Researcher: The target is a polymerase beta nucleotidyltransferase domain-containing protein from Bacteroidota, and the binder is a nanobody.

Target sequence: MIHRSLQKYLPQMISLFKKHKVKNAYVFGSAVTGNFNEKSDVDFLVNLNEGLDPVDAGEHLWDLADELEELLNRKIDLLTERSLKNPFFIKELSETKVVIYG

Starting nanobody: EVQLVESGGGLVKPGGSLRLSCAASGFTIDDYNMAWFRQAPGKEREFVSAIFSSGIEFYARSVKGRFTISRDNAKNSLYLQMNSLRAEDTAVYYCAAGELFGGSPNTEHYQYWGQGTLVTVSS

Backbone model:
Amino acid sequence: MIHRSLQKYLPQMISLFKKHKVKNAYVFGSAVTGNFNEKSDVDFLVNLNEGLDPVDAGEHLWDLADELEELLNRKIDLLTERSLKNPFFIKELSETKVVIYG
Amino acid sequence: EVQLVESGGGLVKPGGSLRLSCAASGFTIDDYNMAWFRQAPGKEREFVSAIFSSGIEFYARSVKGRFTISRDNAKNSLYLQMNSLRAEDTAVYYCAAGELFGGSPNTEHYQYWGQGTLVTVSS
């Protein structure tokens, strides 16, 4: 269950995911565990649709991240599955991951 | 030990080209998000371009269309092809490696850094 302060933004986040060719998206970390306040970063795992040109994919991710930060008025961290090498993030992701789109 | 060593900087006239290289050791560059940052005198270090382990490419708007990032896994090296250089591209260019991408790209997303190579664009 994601934190209540974020739940009100779900329709708008979903609209952004659709706009930016997101296949599925998850929230993890403090926004799920309840150690979340107005200064906490929001951690996302995002996978884009297959077949995107690499430069177009980069622009979608960059714009998505900027638009999410503007929407939520917070810093966000955005990961993709291929970039998961940090064991702390892998463990946290496996324990807290919540589907929010797709 | 992780090490990143940049090379290829130099003096070039406006409109010219340079190719920067970054030789990596101690890790496989294909497993990391690799990036170029630059720092002009008196300014903060700014993002230039990145290529993620997935192959996704990012470019700052000021360099898109002029710069191309690439990597060569056999040489464990990252490259930045810089075309149509302008005076405002003058900076020390840094190679970096990391695992994260946040909103606006910033130095906090990268754990490993080279020492930099100077590019001067001047008539």

Where do they meet?

Modeller: The site spans the target's helix around P54 to W62, its strand from D77 to T80, and residues from R82 to F89. Numbering is sequential along each chain, not by antibody convention. All structures and binding effects here are computed, not measured.

Researcher: The nanobody's G103, in CDR3, grazes target W62, A65 and D66. What does G103R do?

Modeller: The modelled interaction gets weaker. Arginine lies against W62 and forms salt bridges with target D66 and E69, but nanobody Y59 and P105 lose contacts, which may outweigh the gain. The start remains the parent, the design that receives each substitution until a mutant beats it.

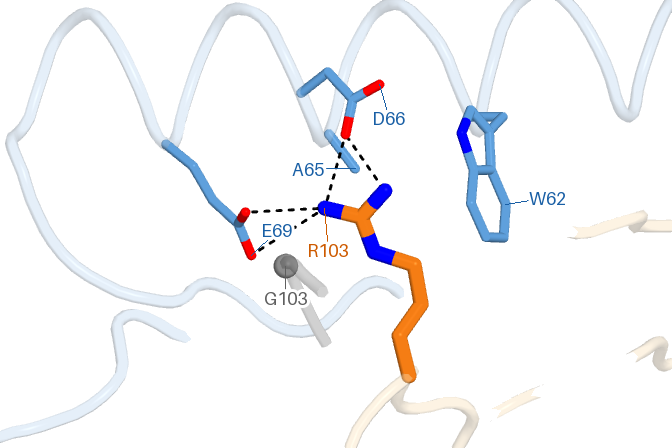
G103R near target W62, A65, D66 and E69 (blue), with the old residue (gray) overlaid on the pose of the new (orange). In every panel, a dashed line is a polar contact in that particular model; only those that persist from model to model count as bonds in the text.

Researcher: F52, in CDR2, has no consistent partner. What about F52Q?

Modeller: Predicted affinity increases, and this mutant becomes the parent. Glutamine hydrogen-bonds to target T80 and touches S83. Its amide probably suits these hydroxyl-bearing residues better than a phenyl ring, despite some contacts lost elsewhere.

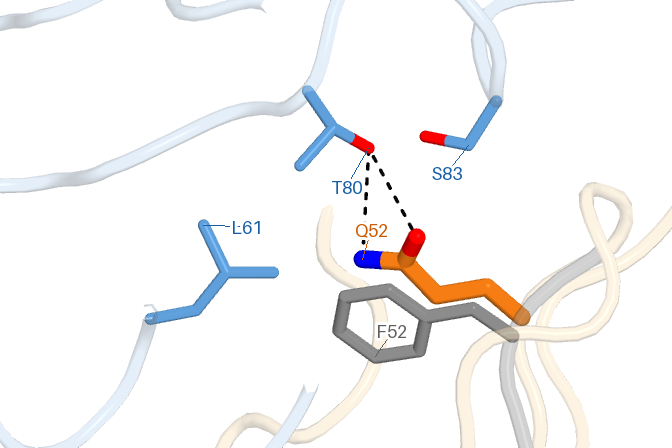
F52Q with target L61, T80 and S83.

Researcher: Nanobody F58 covers target G58, L61 and W62, while G103's backbone now hydrogen-bonds to W62. How does F58I with G103E fare?

Modeller: The calculation disfavors it. Isoleucine loses L61, and E103 trades W62 for a backbone bond and contact with target L78. Either substitution could be responsible.

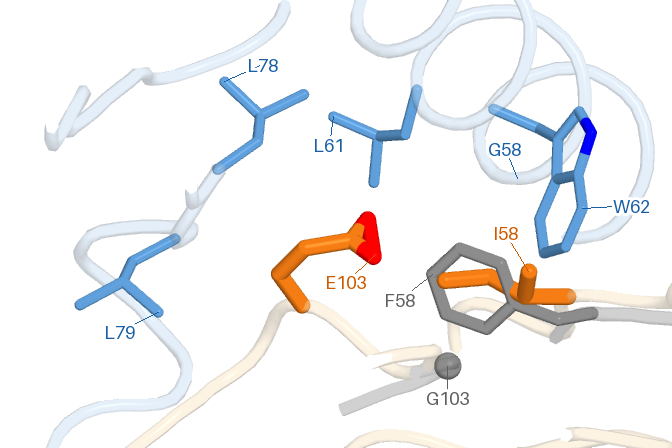
F58I and G103E with target G58, L61, W62, L78 and L79.

Researcher: Nanobody S53 bonds to target S83's backbone. E57 touches target P54 and V55, with a backbone bond to P54. And S53N with E57L?

Modeller: The pair is predicted to be advantageous and is carried forward. Asparagine keeps the bond and adds contact with target S83 and K85. Leucine keeps glutamate's contacts and plausibly suits those nonpolar partners better, though neither substitution can be credited alone.

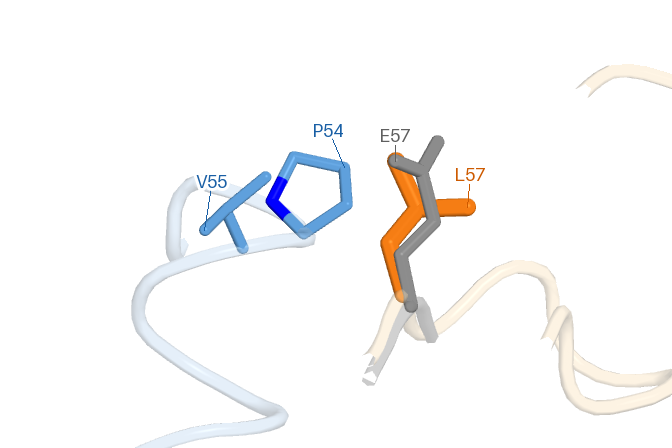
E57L with target P54 and V55.

Researcher: Nanobody Q52 meets target T80 and S83, and L57 meets P54 and V55. What follows from Q52L with L57I?

Modeller: Predicted affinity decreases. Isoleucine keeps its partners, but L52 has no stable contact, and nanobody F101 and G103 lose theirs. The missing T80 hydrogen bond is a likely contributor.

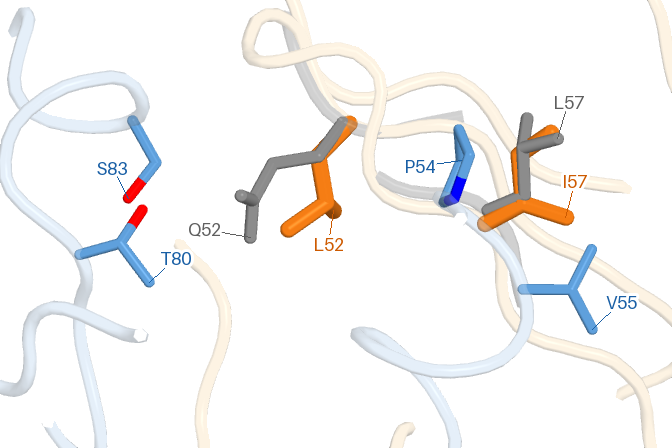
Q52L and L57I with target P54, V55, T80 and S83.

Researcher: What about Q52G with L100G? Glutamine has those same partners, and L100, in CDR3, rests against target F89.

Modeller: This is predicted to be damaging. Both side chains' contacts disappear, G100's backbone bonds to target S83, and nanobody F101 switches partners. Lost contact and looser loops could both matter.

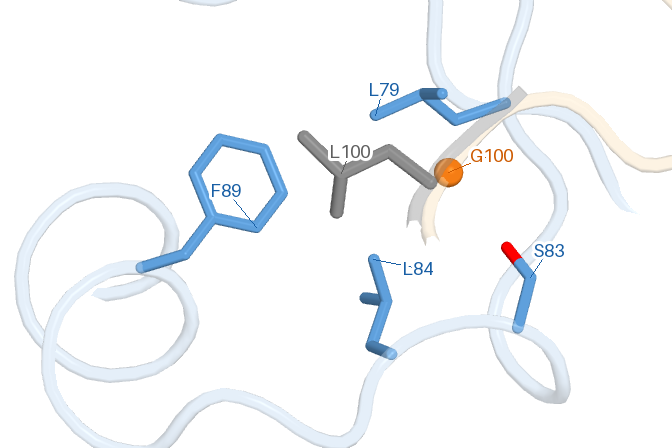
L100G with target L79, S83, L84 and F89.

Researcher: And L57I alone, where leucine touches target P54 and V55?

Modeller: The modelled interaction weakens. Isoleucine retains those contacts and the backbone bond, while nanobody Q52 loses touch with target S83. The local contacts offer no clear explanation.

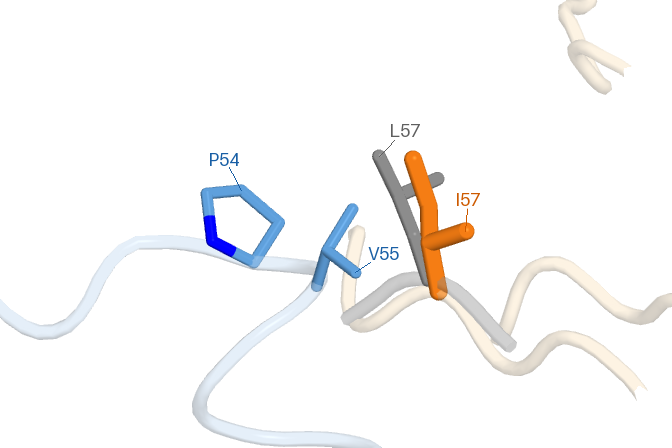
L57I with target P54 and V55.

Researcher: F101, in CDR3, lies against D77 and L79 on the target's strand. What does F101M do?

Modeller: It is predicted to be tolerated, with no real gain, so the parent stays. Methionine keeps L79 but loses D77, suggesting that the hydrophobic contact matters more.

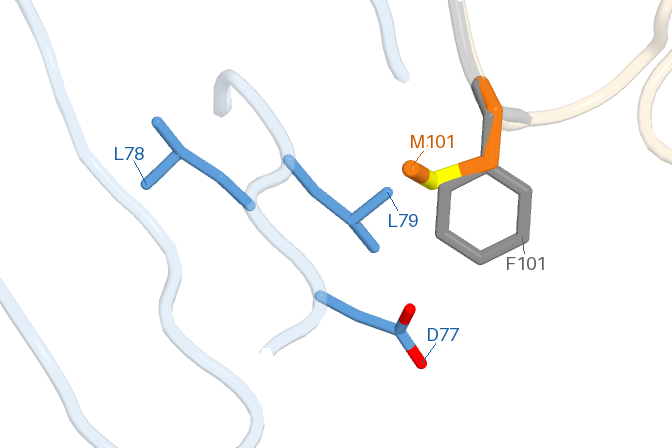
F101M with target D77, L78 and L79.

Researcher: S54, in CDR2, touches target R82 and S83. How about S54D?

Modeller: The modelled interaction gets stronger, and D54 joins the parent. Aspartate keeps both contacts and adds a hydrogen bond to target T80. That bond probably helps, as may a negative charge near R82.

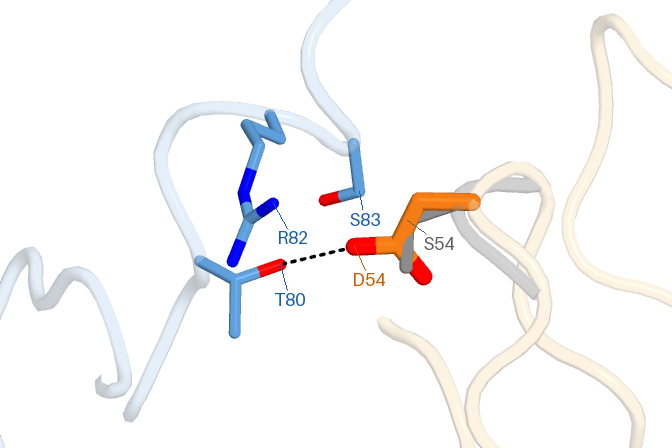
S54D with target T80, R82 and S83.

Researcher: Nanobody Q52 also bonds to target T80 and touches S83. What happens with Q52R?

Modeller: It is predicted to be harmful. Arginine keeps both interactions, but nanobody D54 loses its hold on T80 and S83. The longer side chain may crowd or divert its neighbor.

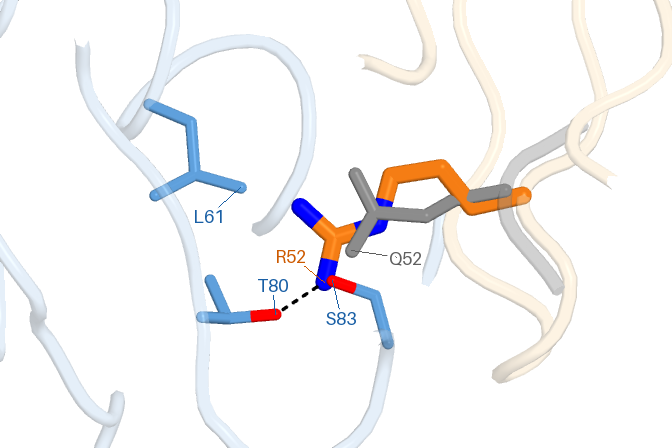
Q52R with target L61, T80 and S83.

Researcher: And F101L, where the ring meets target D77 and L79?

Modeller: Predicted affinity is about level, and F101 stays. Leucine reaches both residues, so an aromatic ring seems unnecessary.

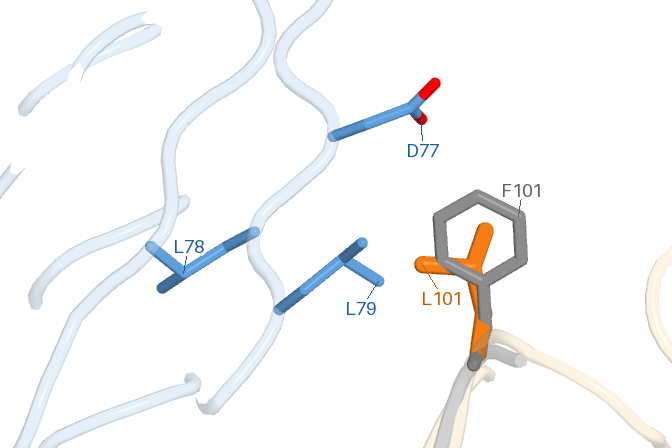
F101L with target D77, L78 and L79.

Researcher: Nanobody F58 covers target G58, L61 and W62, and L100 meets F89. What about F58W with L100N?

Modeller: The calculation disfavors this mutant. Tryptophan loses G58, and asparagine only skims target L79 and F89. The larger ring may fit the helix poorly, or the polar amide may be a poor partner for F89.

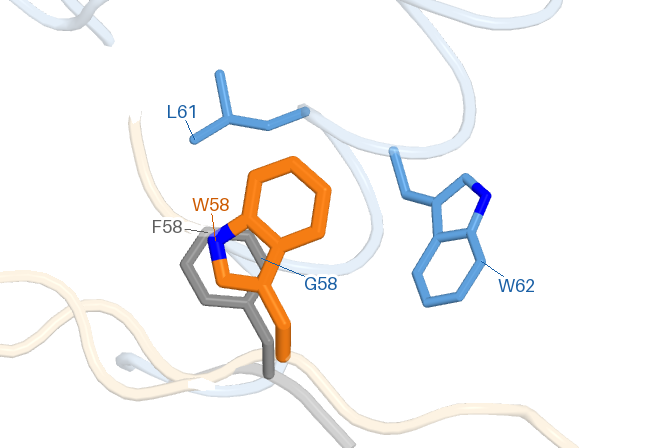
F58W with target G58, L61 and W62.

Researcher: H109, in CDR3, just brushes target D77. Does H109N matter?

Modeller: It is predicted to be harmless, but is not kept. Asparagine has no consistent contact, and there was apparently little to lose.

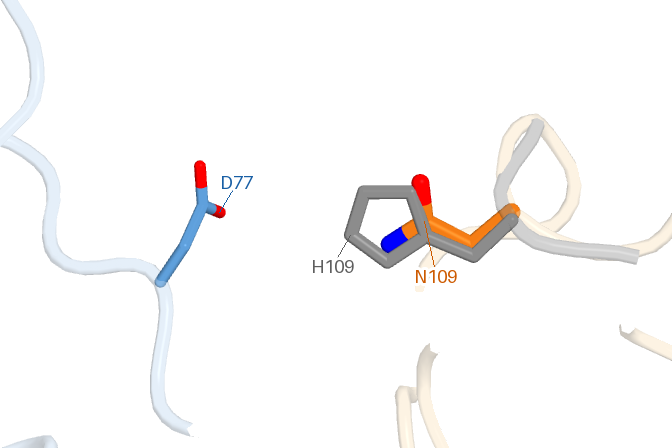
H109N with target D77.

Researcher: Nanobody Q52 engages target T80 and S83, while Y59 leans on V55. What of Q52E with Y59F?

Modeller: The modelled interaction is essentially unchanged, and the parent stands. Glutamate keeps the T80 bond but loses S83, and phenylalanine still meets V55. The tyrosine hydroxyl looks dispensable in this pairing.

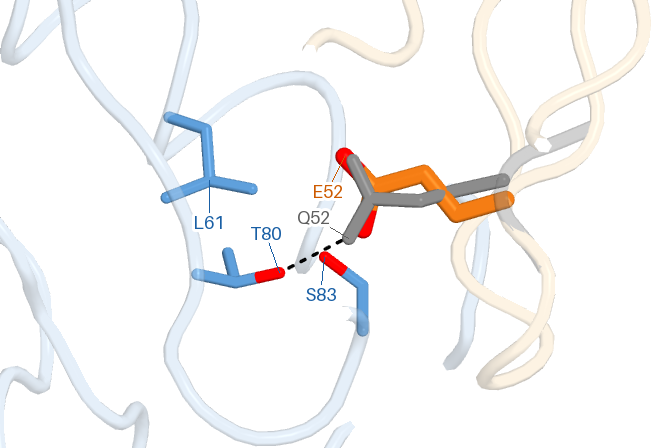
Q52E with target L61, T80 and S83.

Researcher: D31, in CDR1, has only glancing contact with target K85 in this parent. And D31G?

Modeller: The prediction is neutral, so D31 stays. Glycine also grazes K85, consistent with a peripheral position.

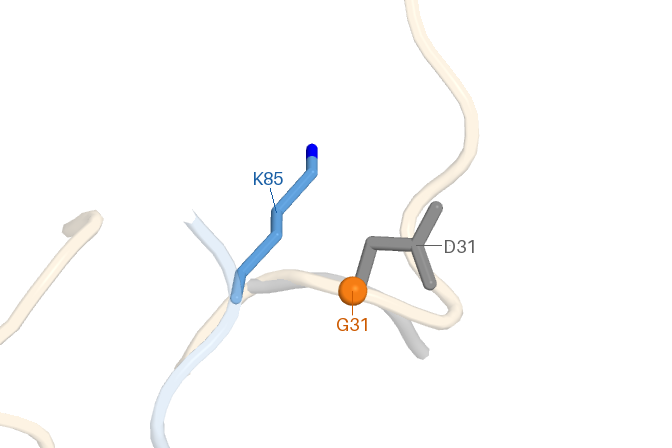
D31G with target K85.

Researcher: Nanobody G103 has its backbone bond to target W62. What does G103I do?

Modeller: Predicted affinity decreases. Isoleucine touches W62, but the bond is gone. As with arginine and glutamate here, adding a side chain may disturb a loop shape that glycine allows.

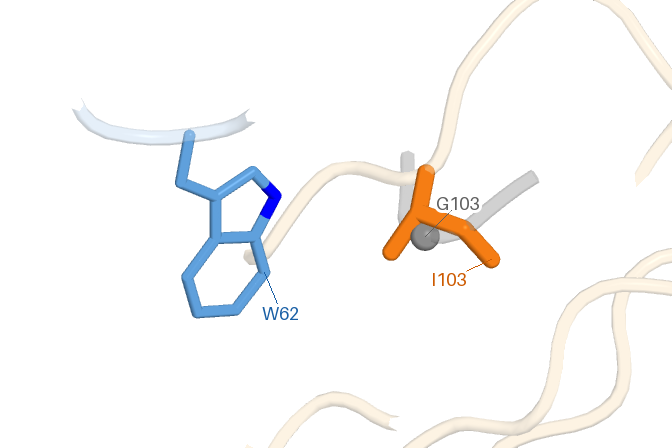
G103I with target W62.

Researcher: Nanobody F58 sits over target G58, L61 and W62, and F101 over D77 and L79. How does F58T with F101W fare?

Modeller: The modelled interaction gets far weaker. Tryptophan additionally reaches target F28, D43 and L78, but threonine retains only W62, and nanobody Q52, Y59 and G103 lose interactions. Uncovering the helix is a plausible cause, though tryptophan's bulk could contribute.

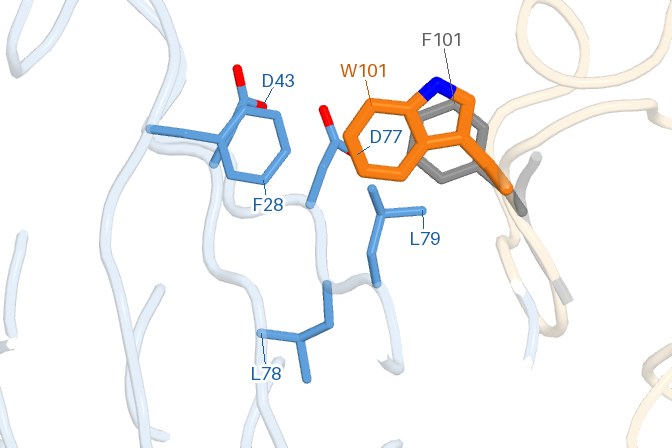
F101W with target F28, D43, D77, L78 and L79.

Researcher: What about L57I with F101Y? The parent's residues meet target P54 and V55, and D77 and L79, respectively.

Modeller: The pair is predicted to be tolerated, without displacing the parent. Both positions keep their partners, which may explain the tie, although nanobody Q52 loses target S83.

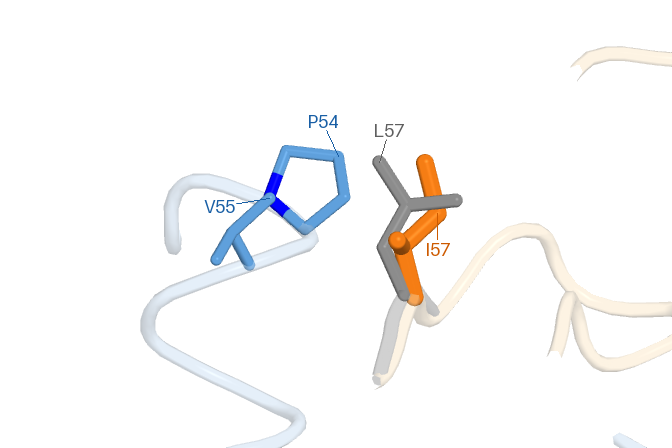
L57I with target P54 and V55.

Researcher: And L57I alone in this parent, at the same contact with target P54 and V55?

Modeller: Predicted affinity hardly moves, and L57 stays. The contacts are preserved. This substitution is disfavored in the earlier parent lacking D54, so its effect may depend on context or reflect variation between predictions.

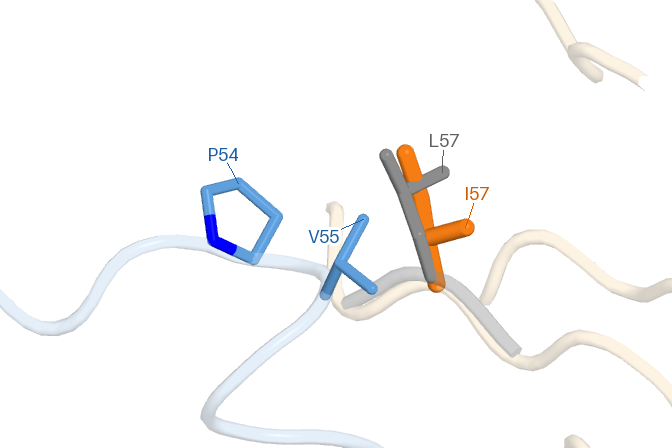
L57I beside target P54 and V55.

Researcher: Which design is best overall?

Modeller: The one carrying F52Q, S53N, S54D and E57L, all in CDR2. The calculation favors it over the start by a wide margin and models its interface confidently.

Final nanobody: EVQLVESGGGLVKPGGSLRLSCAASGFTIDDYNMAWFRQAPGKEREFVSAIQNDGILFYARSVKGRFTISRDNAKNSLYLQMNSLRAEDTAVYYCAAGELFGGSPNTEHYQYWGQGTLVTVSS

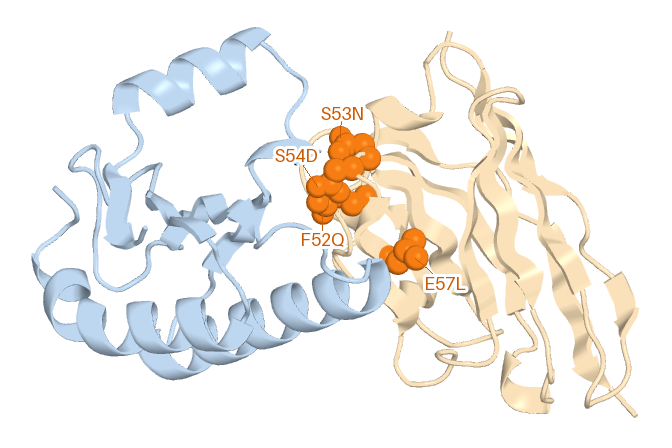
The final complex, with the target pale blue, the nanobody pale orange and the substituted side chains as orange spheres.

Researcher: What does this target want from a binder?

Modeller: The predictions favor polar side chains facing target T80 to K85: hydrogen-bond acceptors at nanobody positions 52 and 54, alongside N53. Against the target's helix they favor nonpolar surface from nanobody I56, L57, F58 and Y59, with framework F47 on target W62 and framework K64 paired with target E59.

In CDR3, they favor E99 bonding to target N86, L100 against target F89, a medium or large hydrophobic residue at 101 against target L79, and glycine at 103. Nanobody positions 31 and 109 appear less important.

They argue against nonpolar residues or arginine at 52, and against bulky side chains at 103. Replacing F58 or L100 also looks risky, though that evidence comes only from paired substitutions.